Antibody design against a bacterial response regulator

A single tryptophan, the only one in the target sequence, sat on a helix among charged side chains at the site studied here. The target was a response regulator transcription factor from Pseudomonadota, or possibly one domain of it, and the binder was an antibody Fv. All structures and outcomes came from structure prediction rather than measurement, so real binding may differ.

Target: LLRPHAAAPRRVPAPSAPLLSERERDVLRWISLGASNKVVAQKLAISPSTVRTHVENAFRKLESSTRAAATLKATQLGLL

Starting design: VH: QVQLVQSGAELKKPGSSVKVSCKASGYTFTEYYMNWVKQAPGQGLEWIGRILPLDGSTHYNQDFKDKATLTVDKSTNTAYMELSSLRSEDTAVYYCARPTYGKRDDWGQGTLVTVSS VL: DIQMTQSPSTLSASVGDRVTITCKASENVGDDVSWYQQKPGKAPKLLIYGASSLETGVPSRFSGSGSGTDFTLTISSLQPDDFATYYCGQLYSYPLTFGQGTKVEVK

Predicted structure:
Amino acid sequence: LLRPHAAAPRRVPAPSAPLLSERERDVLRWISLGASNKVVAQKLAISPSTVRTHVENAFRKLESSTRAAATLKATQLGLL
Amino acid sequence: QVQLVQSGAELKKPGSSVKVSCKASGYTFTEYYMNWVKQAPGQGLEWIGRILPLDGSTHYNQDFKDKATLTVDKSTNTAYMELSSLRSEDTAVYYCARPTYGKRDDWGQGTLVTVSS
Amino acid sequence: DIQMTQSPSTLSASVGDRVTITCKASENVGDDVSWYQQKPGKAPKLLIYGASSLETGVPSRFSGSGSGTDFTLTISSLQPDDFATYYCGQLYSYPLTFGQGTKVEVK
Repeated sequence: LLRPHAAAPRRVPAPSAPLLSERERDVLRWISLGASNKVVAQKLAISPSTVRTHVENAFRKLESSTRAAATLKATQLGLL
Repeated sequence: QVQLVQSGAELKKPGSSVKVSCKASGYTFTEYYMNWVKQAPGQGLEWIGRILPLDGSTHYNQDFKDKATLTVDKSTNTAYMELSSLRSEDTAVYYCARPTYGKRDDWGQGTLVTVSS
Repeated sequence: DIQMTQSPSTLSASVGDRVTITCKASENVGDDVSWYQQKPGKAPKLLIYGASSLETGVPSRFSGSGSGTDFTLTISSLQPDDFATYYCGQLYSYPLTFGQGTKVEVK
């Protein structure tokens, strides 16, 4: 629907750190598909404790306290 | 019984390209990341990047961003790595790998790419 | 990028020896370190994942320890089958990175 060059005012690009790290984006993608932390760990080949850390960091960055809220916010921001 | 079977050795001239295949069986191909690793003769292991067949999303080691292109063909359960503008430094064995946590770690048998001269 | 530095680069040992290989990460990687064994002409074989978890089918003389930045692979009593090159790798963050390898060879 929306294109990078159409409809809404485009944000002027500036150098900035990404909101989420690439590992945090990977974690959220699997969470949005309904995966448990254990399944995410299996897929990403990292420990469940590291998945938990990424979830906590991602939730904090998205100002969300539930998986549903974090998924919604990440989708709204185009992070998935 | 997961298997990753790679295409055969390649002898290439500088400046050409090569496409290495990795055919997967024994698991749901779309649901696990496929990684690629380079090992130059007598050298260690270097991660090239990974692709998720489900949606084709990739992440590359910055050192390989202009060298390697990762793709998949979901209809044949095959991952591909293309190396462009080959140079002698690209001579190596290339592996596909499917690491998992708490399950078996699966590697292809390796594909020797030799760039002569 | 997280650098993984292995020590030693080469290790001469005899059957029966206790062998210790270390790996230091330039940043905290939690316990997301794997250890691999590689013999000439073969793909790497996973020995240890999650710093200390033994992969199925790997002999119990192999063990891993550590967290954060300092990791160790130990072979409690070296066997003839264990002469090989060993690599650590971190899977915590992209790019995934490996140590430079430790060749364990006959003394």

Numbering runs sequentially along each chain, not by an antibody convention. Binder residues are marked VH or VL, and unmarked residues belong to the target.

At the start, VH Y33 and VH L52 lay against that tryptophan, W30, and VH E31 formed a salt bridge with K43. CDR-L3 faced the helix bearing E22, R23 and D26, while CDR-H3 and CDR-L1 met the loop from A45 to S47. Each mutant was made from the best design so far, called the template, and compared with it.

Mutant 1. Changing S to D at position 93 of VL, in CDR-L3, gave a much poorer predicted binder. The serine had only grazed R23. A carboxylate beside an arginine might seem attractive, but the mutant could not be placed on the target with confidence, leaving no contacts to explain the result. The starting design remained the template.

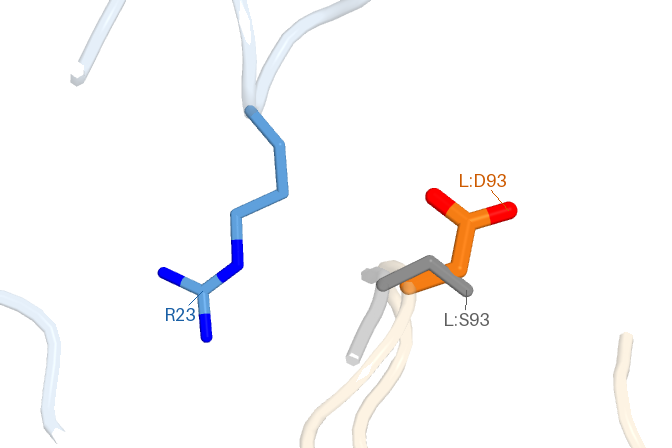
S to D at VL position 93 near R23, overlaid on the template's pose, with the old side chain gray, the new one orange and target residues blue. Each close-up shows one of several predicted models, with close polar atoms joined by dashes; the text goes by what most predictions agree on, which may be fewer bonds.

Mutant 2. With D to F at position 32 of VL, in CDR-L1, predicted binding was far weaker. The aspartate had rested against I46 and T50 and hydrogen-bonded to T50 and the backbone of S47. No reliable pose emerged for the mutant. A phenyl ring cannot make those bonds and may also have been too bulky, and the aspartate stayed.

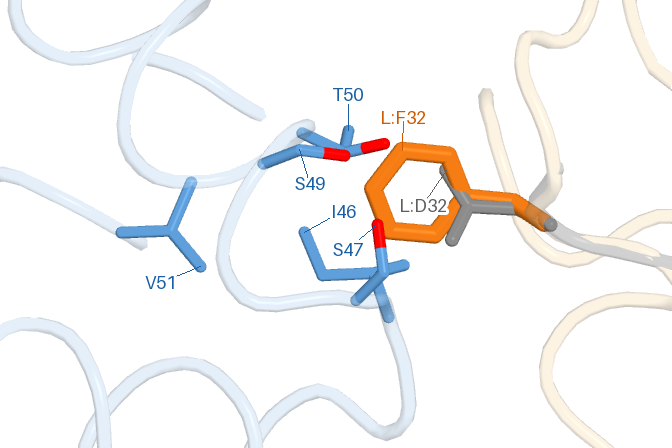
D to F at VL position 32, overlaid on the template's pose beside I46, S47 and T50.

Mutant 3. Three mutations came together: R to K at position 50 of VH, and D to L at position 31 and L to Y at position 96 of VL. The mutant ranked far lower and was dropped. VH R50 had formed a salt bridge with D26, VL D31 had hydrogen-bonded to S47, and VL L96 had brushed R23. The new pose was uncertain, and no single mutation could be blamed.

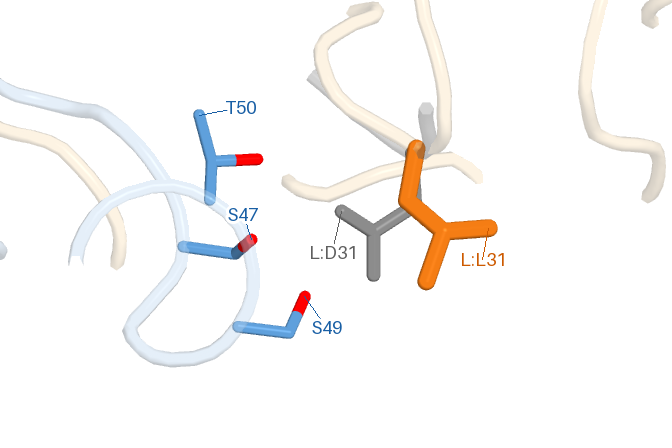
D to L at VL position 31, overlaid on the template's pose near S47, S49 and T50.

Mutant 4. This mutant combined S to N at position 57 and P to L at position 99 of VH with L to N at position 91 of VL. It was a better predicted binder. VH N57, in CDR-H2, packed against R29, which the serine had scarcely reached, whereas VH L99, in CDR-H3, lost most of the proline's contact with A45. VL N91, in CDR-L3, kept the backbone hydrogen bond to R23 and traded packing on A45 for a hydrogen bond to its backbone. An amide suits exposed backbone, but the gain could not be assigned to one mutation. All three entered the template.

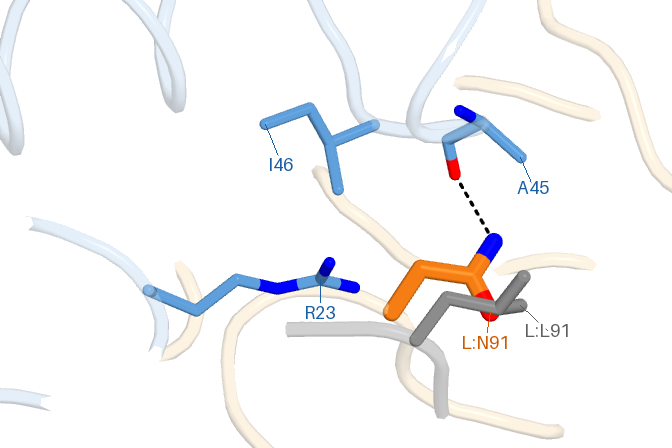
L to N at VL position 91, with R23, A45 and I46.

Mutant 5. The modelled interaction got much weaker with Y to N at position 94 of VL. This CDR-L3 tyrosine had lain across E22, R23 and D26, hydrogen-bonding to the last two. Asparagine made only glancing contact with all three. It was polar but apparently too short to do the same work, so the tyrosine was retained.

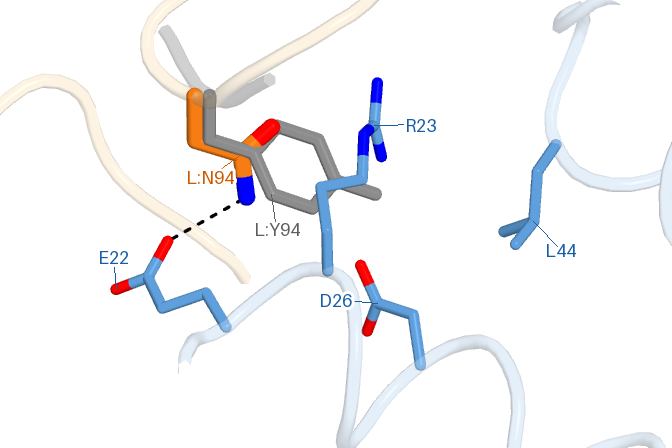
Y to N at VL position 94, facing E22, R23 and D26.

Mutant 6. H to K at position 59 of VH, in CDR-H2, left predicted binding about the same. The histidine had been at the fringe of E22 and D26, and the lysine settled against E22. Although the charges were complementary, no salt bridge appeared, which may explain the lack of benefit. The template was unchanged.

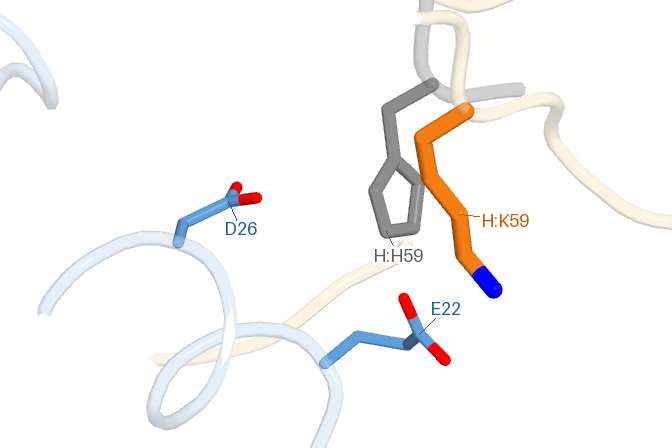
H to K at VH position 59, near E22 and D26.

Mutant 7. After D to N at position 32 of VL, the design ranked about level with the template. Asparagine preserved the hydrogen bonds to T50 and the S47 backbone, and packed on I46 and T50 instead of I46 and S47. Elsewhere, VH D55 and VH N57 lost their contacts with R29. Hydrogen bonding seemed to matter more than negative charge at VL position 32, but the mutation was not adopted.

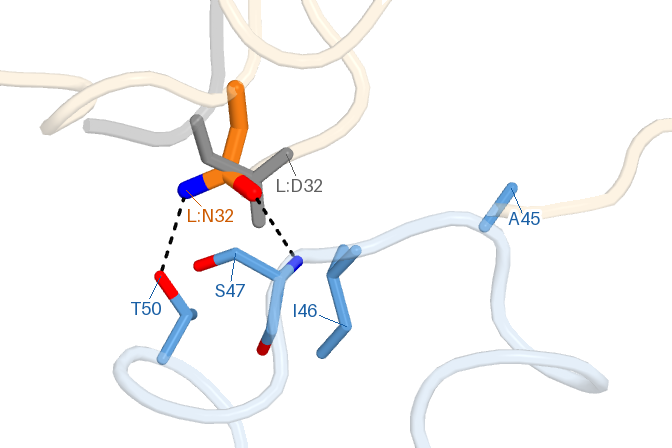
D to N at VL position 32, with I46, S47 and T50.

Mutant 8. D to E at position 32 of VL made predicted binding stronger. Glutamate kept both of the aspartate's hydrogen bonds, added another to S47 and packed on I46 and T50. Nearby, VL N91 gained hydrogen bonds to R23 and the L44 backbone, along with packing on I46, while VL D31 lost its bonds to S47 and S49. The extra methylene probably let the carboxylate meet the loop at a more favorable angle. This mutant became the template.

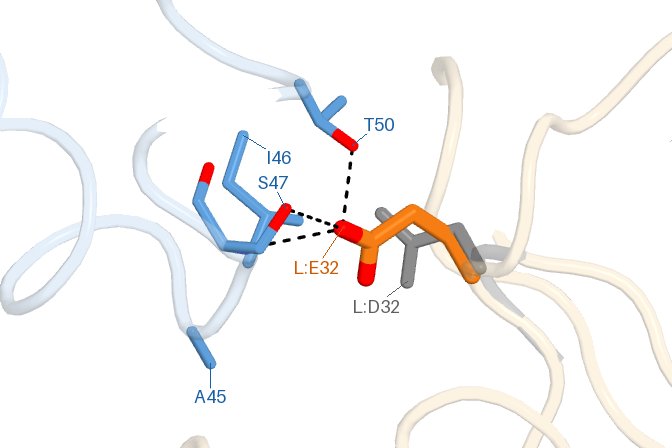
D to E at VL position 32 beside I46, S47 and T50, with the old binder overlaid on the new pose.

Mutant 9. S to D at position 93 of VL, now made in the current template, scored above it. Where serine had hardly touched R23, aspartate packed against it and hydrogen-bonded to its backbone. The same mutation had ranked far lower in mutant 1. The four mutations adopted since then may have seated CDR-L3 so that the aspartate could find its partner, a reminder that an effect depends on its background. VL D93 was carried forward.

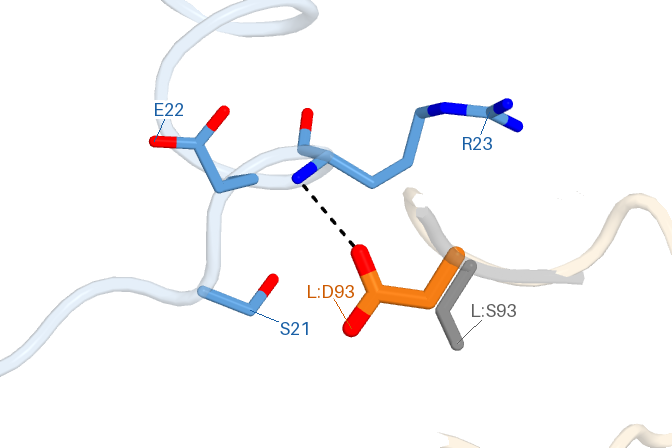
S to D at VL position 93, with S21, E22 and R23.

Mutant 10. N to D at position 57 of VH, together with N to T at position 91 and D to S at position 93 of VL, produced a far poorer predicted binder. VH D57 replaced a hydrogen bond to R29 with salt bridges to R25 and R29, but came close to the acidic E22 and D26. VL T91 kept the bonds to A45 and through its own backbone to R23, but lost the second R23 bond and the contacts with L44 and I46. VL S93 fell back to grazing R23. Any of these could have contributed, and none was kept.

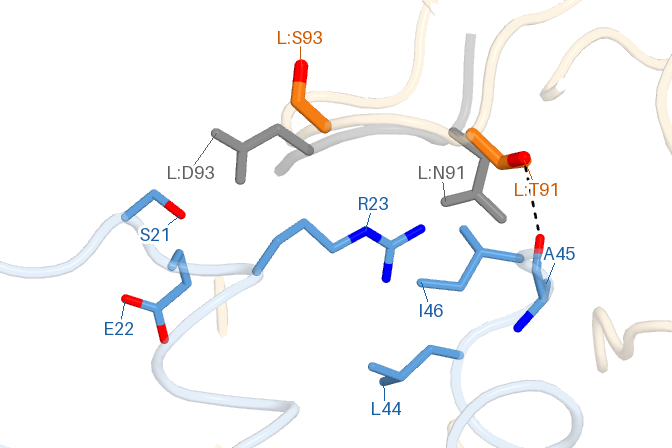
N to T at VL position 91 and D to S at VL position 93, with R23, L44, A45 and I46.

Mutant 11. Here Y to V at position 101 of VH accompanied N to T at position 91 and Y to F at position 92 of VL. The mutant scored far below the template and was discarded. VH Y101, in CDR-H3, had covered A45, I46 and S47, whereas valine found no stable contact. VL T91 retained only its backbone bond to R23. VL F92 preserved the tyrosine's packing on T50 and H54 and its backbone bond to H54. Suspicion therefore fell on the first two mutations, both of which withdrew from the same target loop.

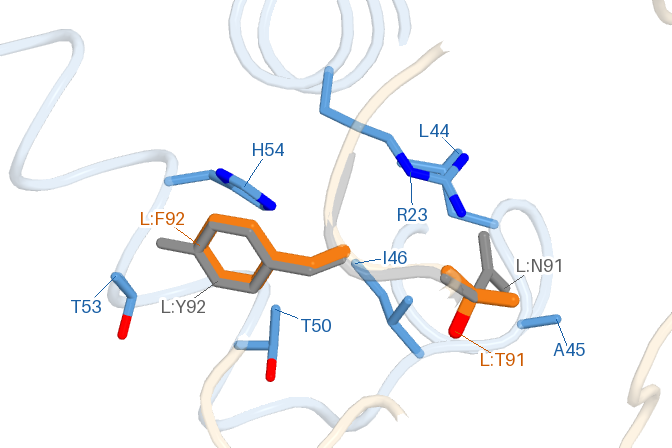
Y to F at VL position 92 and N to T at VL position 91, with R23, A45, I46, T50 and H54.

Mutant 12. Predicted binding was much weaker after R to L at position 50 of VH, in CDR-H2. By this stage the arginine no longer paired with D26, and its only notable feature was a like-charge approach to R23. Removing it might have been expected to help, yet the mutant had no trustworthy pose. The contacts did not explain this, and the arginine stayed.

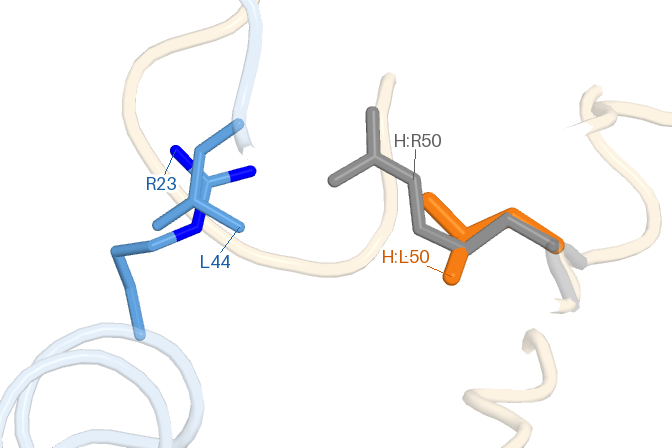
R to L at VH position 50, overlaid on the template's pose near R23 and L44.

Mutant 13. Y to F at position 33 of VH, in CDR-H1, ranked far lower. The tyrosine had hydrogen-bonded to R29 and W30 and packed on W30 and K43. Phenylalanine lost all of these contacts and lay against L44 instead. Since the two differ only by a hydroxyl, that group probably held the ring in place by the tryptophan. The template kept its tyrosine.

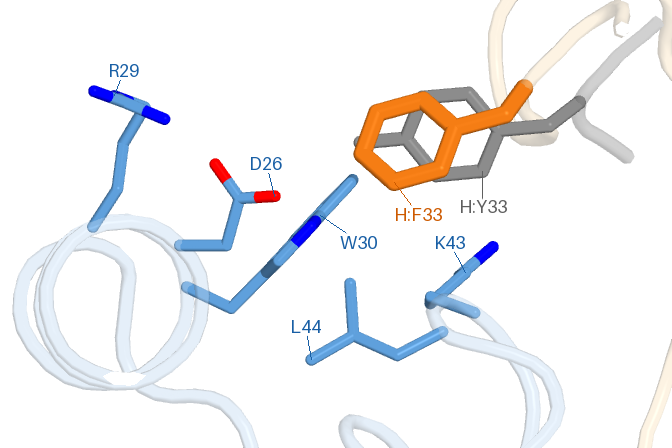
Y to F at VH position 33, with R29, W30, K43 and L44.

Mutant 14. With E to K at position 32 of VL, the modelled interaction got far weaker. Glutamate had bonded to S47 and T50, and the lysine mutant could not be docked convincingly. Aspartate, asparagine and glutamate all offer an oxygen that accepts hydrogen bonds, which lysine and phenylalanine side chains lack. That distinction fitted every residue tried here, and glutamate remained.

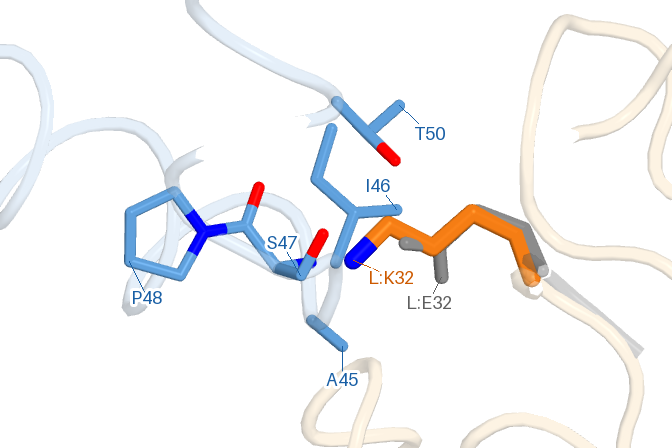
E to K at VL position 32, overlaid on the template's pose beside I46, S47 and T50.

Mutant 15. Y to H at position 94 of VL yielded a much poorer predicted binder and was not kept. Histidine packed on R23 and hydrogen-bonded to it, but gave up the tyrosine's contact with E22 and its packing and bond with D26. VH H59 also lost its hold on D26. As with asparagine, a smaller polar side chain seemed unable to span this helix face.

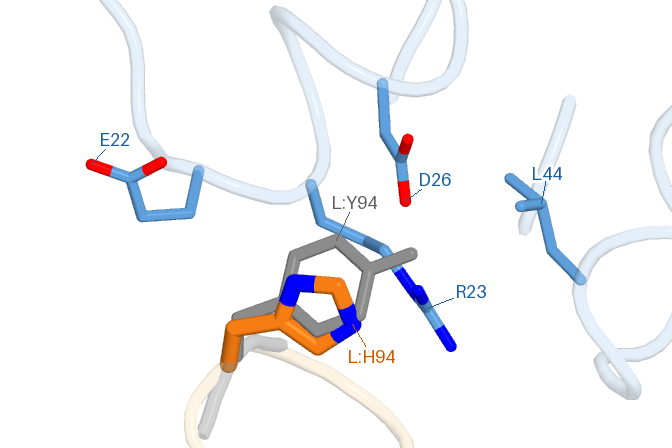
Y to H at VL position 94, facing E22, R23 and D26.

Mutant 16. N to D at position 57 of VH, this time alone, scored far below the template. The neutral amide had hydrogen-bonded to R29. Aspartate formed salt bridges with R3, R10, R25 and R29, but sat close to D26, and the pose shifted. The bonds from VH Y33 to R29 and from VH H59 to D26 were lost. The new charge apparently disturbed more than it contributed, and this mutation could by itself have accounted for mutant 10. Asparagine stayed.

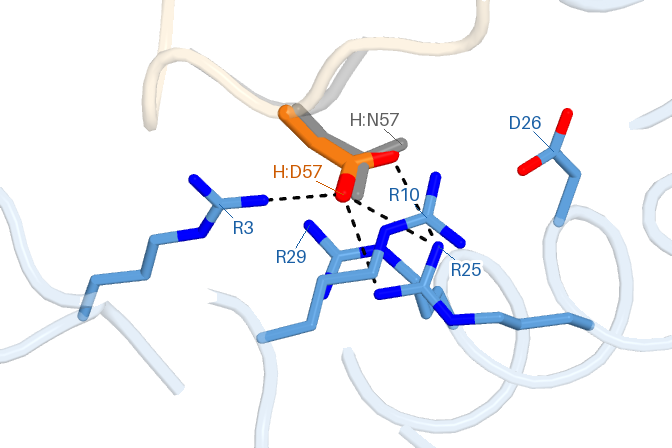
N to D at VH position 57 with R3, R10, R25, D26 and R29, the old binder overlaid on the new pose.

Mutant 17. On its own, Y to V at position 101 of VH made predicted binding weaker. Valine still packed on A45 but did not reach I46 or S47, suggesting that the broad ring was needed to cover the loop. The drop was smaller than in mutant 11, so the VL mutations there had probably added to the loss. The tyrosine was retained.

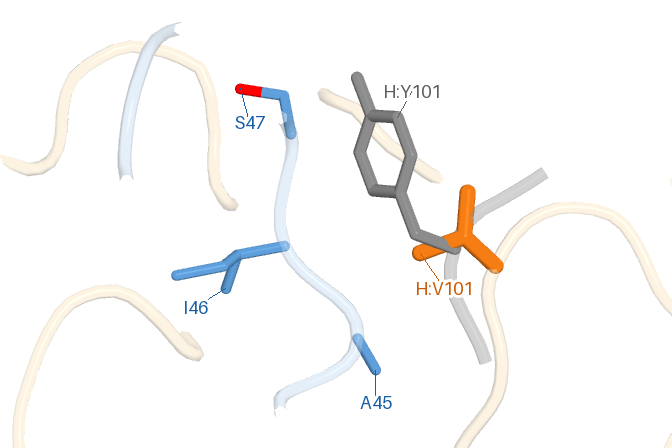
Y to V at VH position 101, with A45, I46 and S47.

The best design overall was mutant 9, a far better predicted binder than the start, with a confidently modelled interface. In VH it carried S to N at position 57 and P to L at position 99. In VL it carried D to E at position 32, L to N at position 91 and S to D at position 93.

Final design: VH: QVQLVQSGAELKKPGSSVKVSCKASGYTFTEYYMNWVKQAPGQGLEWIGRILPLDGNTHYNQDFKDKATLTVDKSTNTAYMELSSLRSEDTAVYYCARLTYGKRDDWGQGTLVTVSS VL: DIQMTQSPSTLSASVGDRVTITCKASENVGDEVSWYQQKPGKAPKLLIYGASSLETGVPSRFSGSGSGTDFTLTISSLQPDDFATYYCGQNYDYPLTFGQGTKVEVK

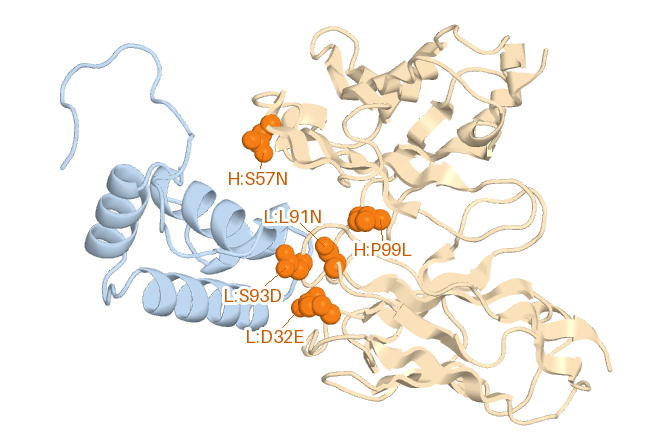
The final complex, with the target pale blue, the binder pale orange and side chains that differ from the start as orange spheres.

For this target, the predictions favored three tyrosines: VH Y33 with its hydroxyl at R29 and W30, VL Y94 spanning E22, R23 and D26, and VH Y101 covering A45 to S47. Around them, they favored well-placed hydrogen bonds. VL position 32 called for an acceptor facing S47 and T50, preferably glutamate. VL N91 linked R23 to the backbone of L44 and A45, although it was never tested alone. VH position 57 suited a neutral amide beside R29, and aspartate at VL position 93 helped only in the later background. VH E31 at K43, VH L52 at W30 and VL Y92 at T50 and H54 also supported the modelled interface.

The predictions argued against shrinking the three tyrosines, removing the hydroxyl of VH Y33, placing phenylalanine or lysine at VL position 32, and replacing VH R50 with leucine. They also disfavored aspartate at VH position 57, where acidic and basic target residues lay side by side and extra salt bridges came with weaker predicted binding.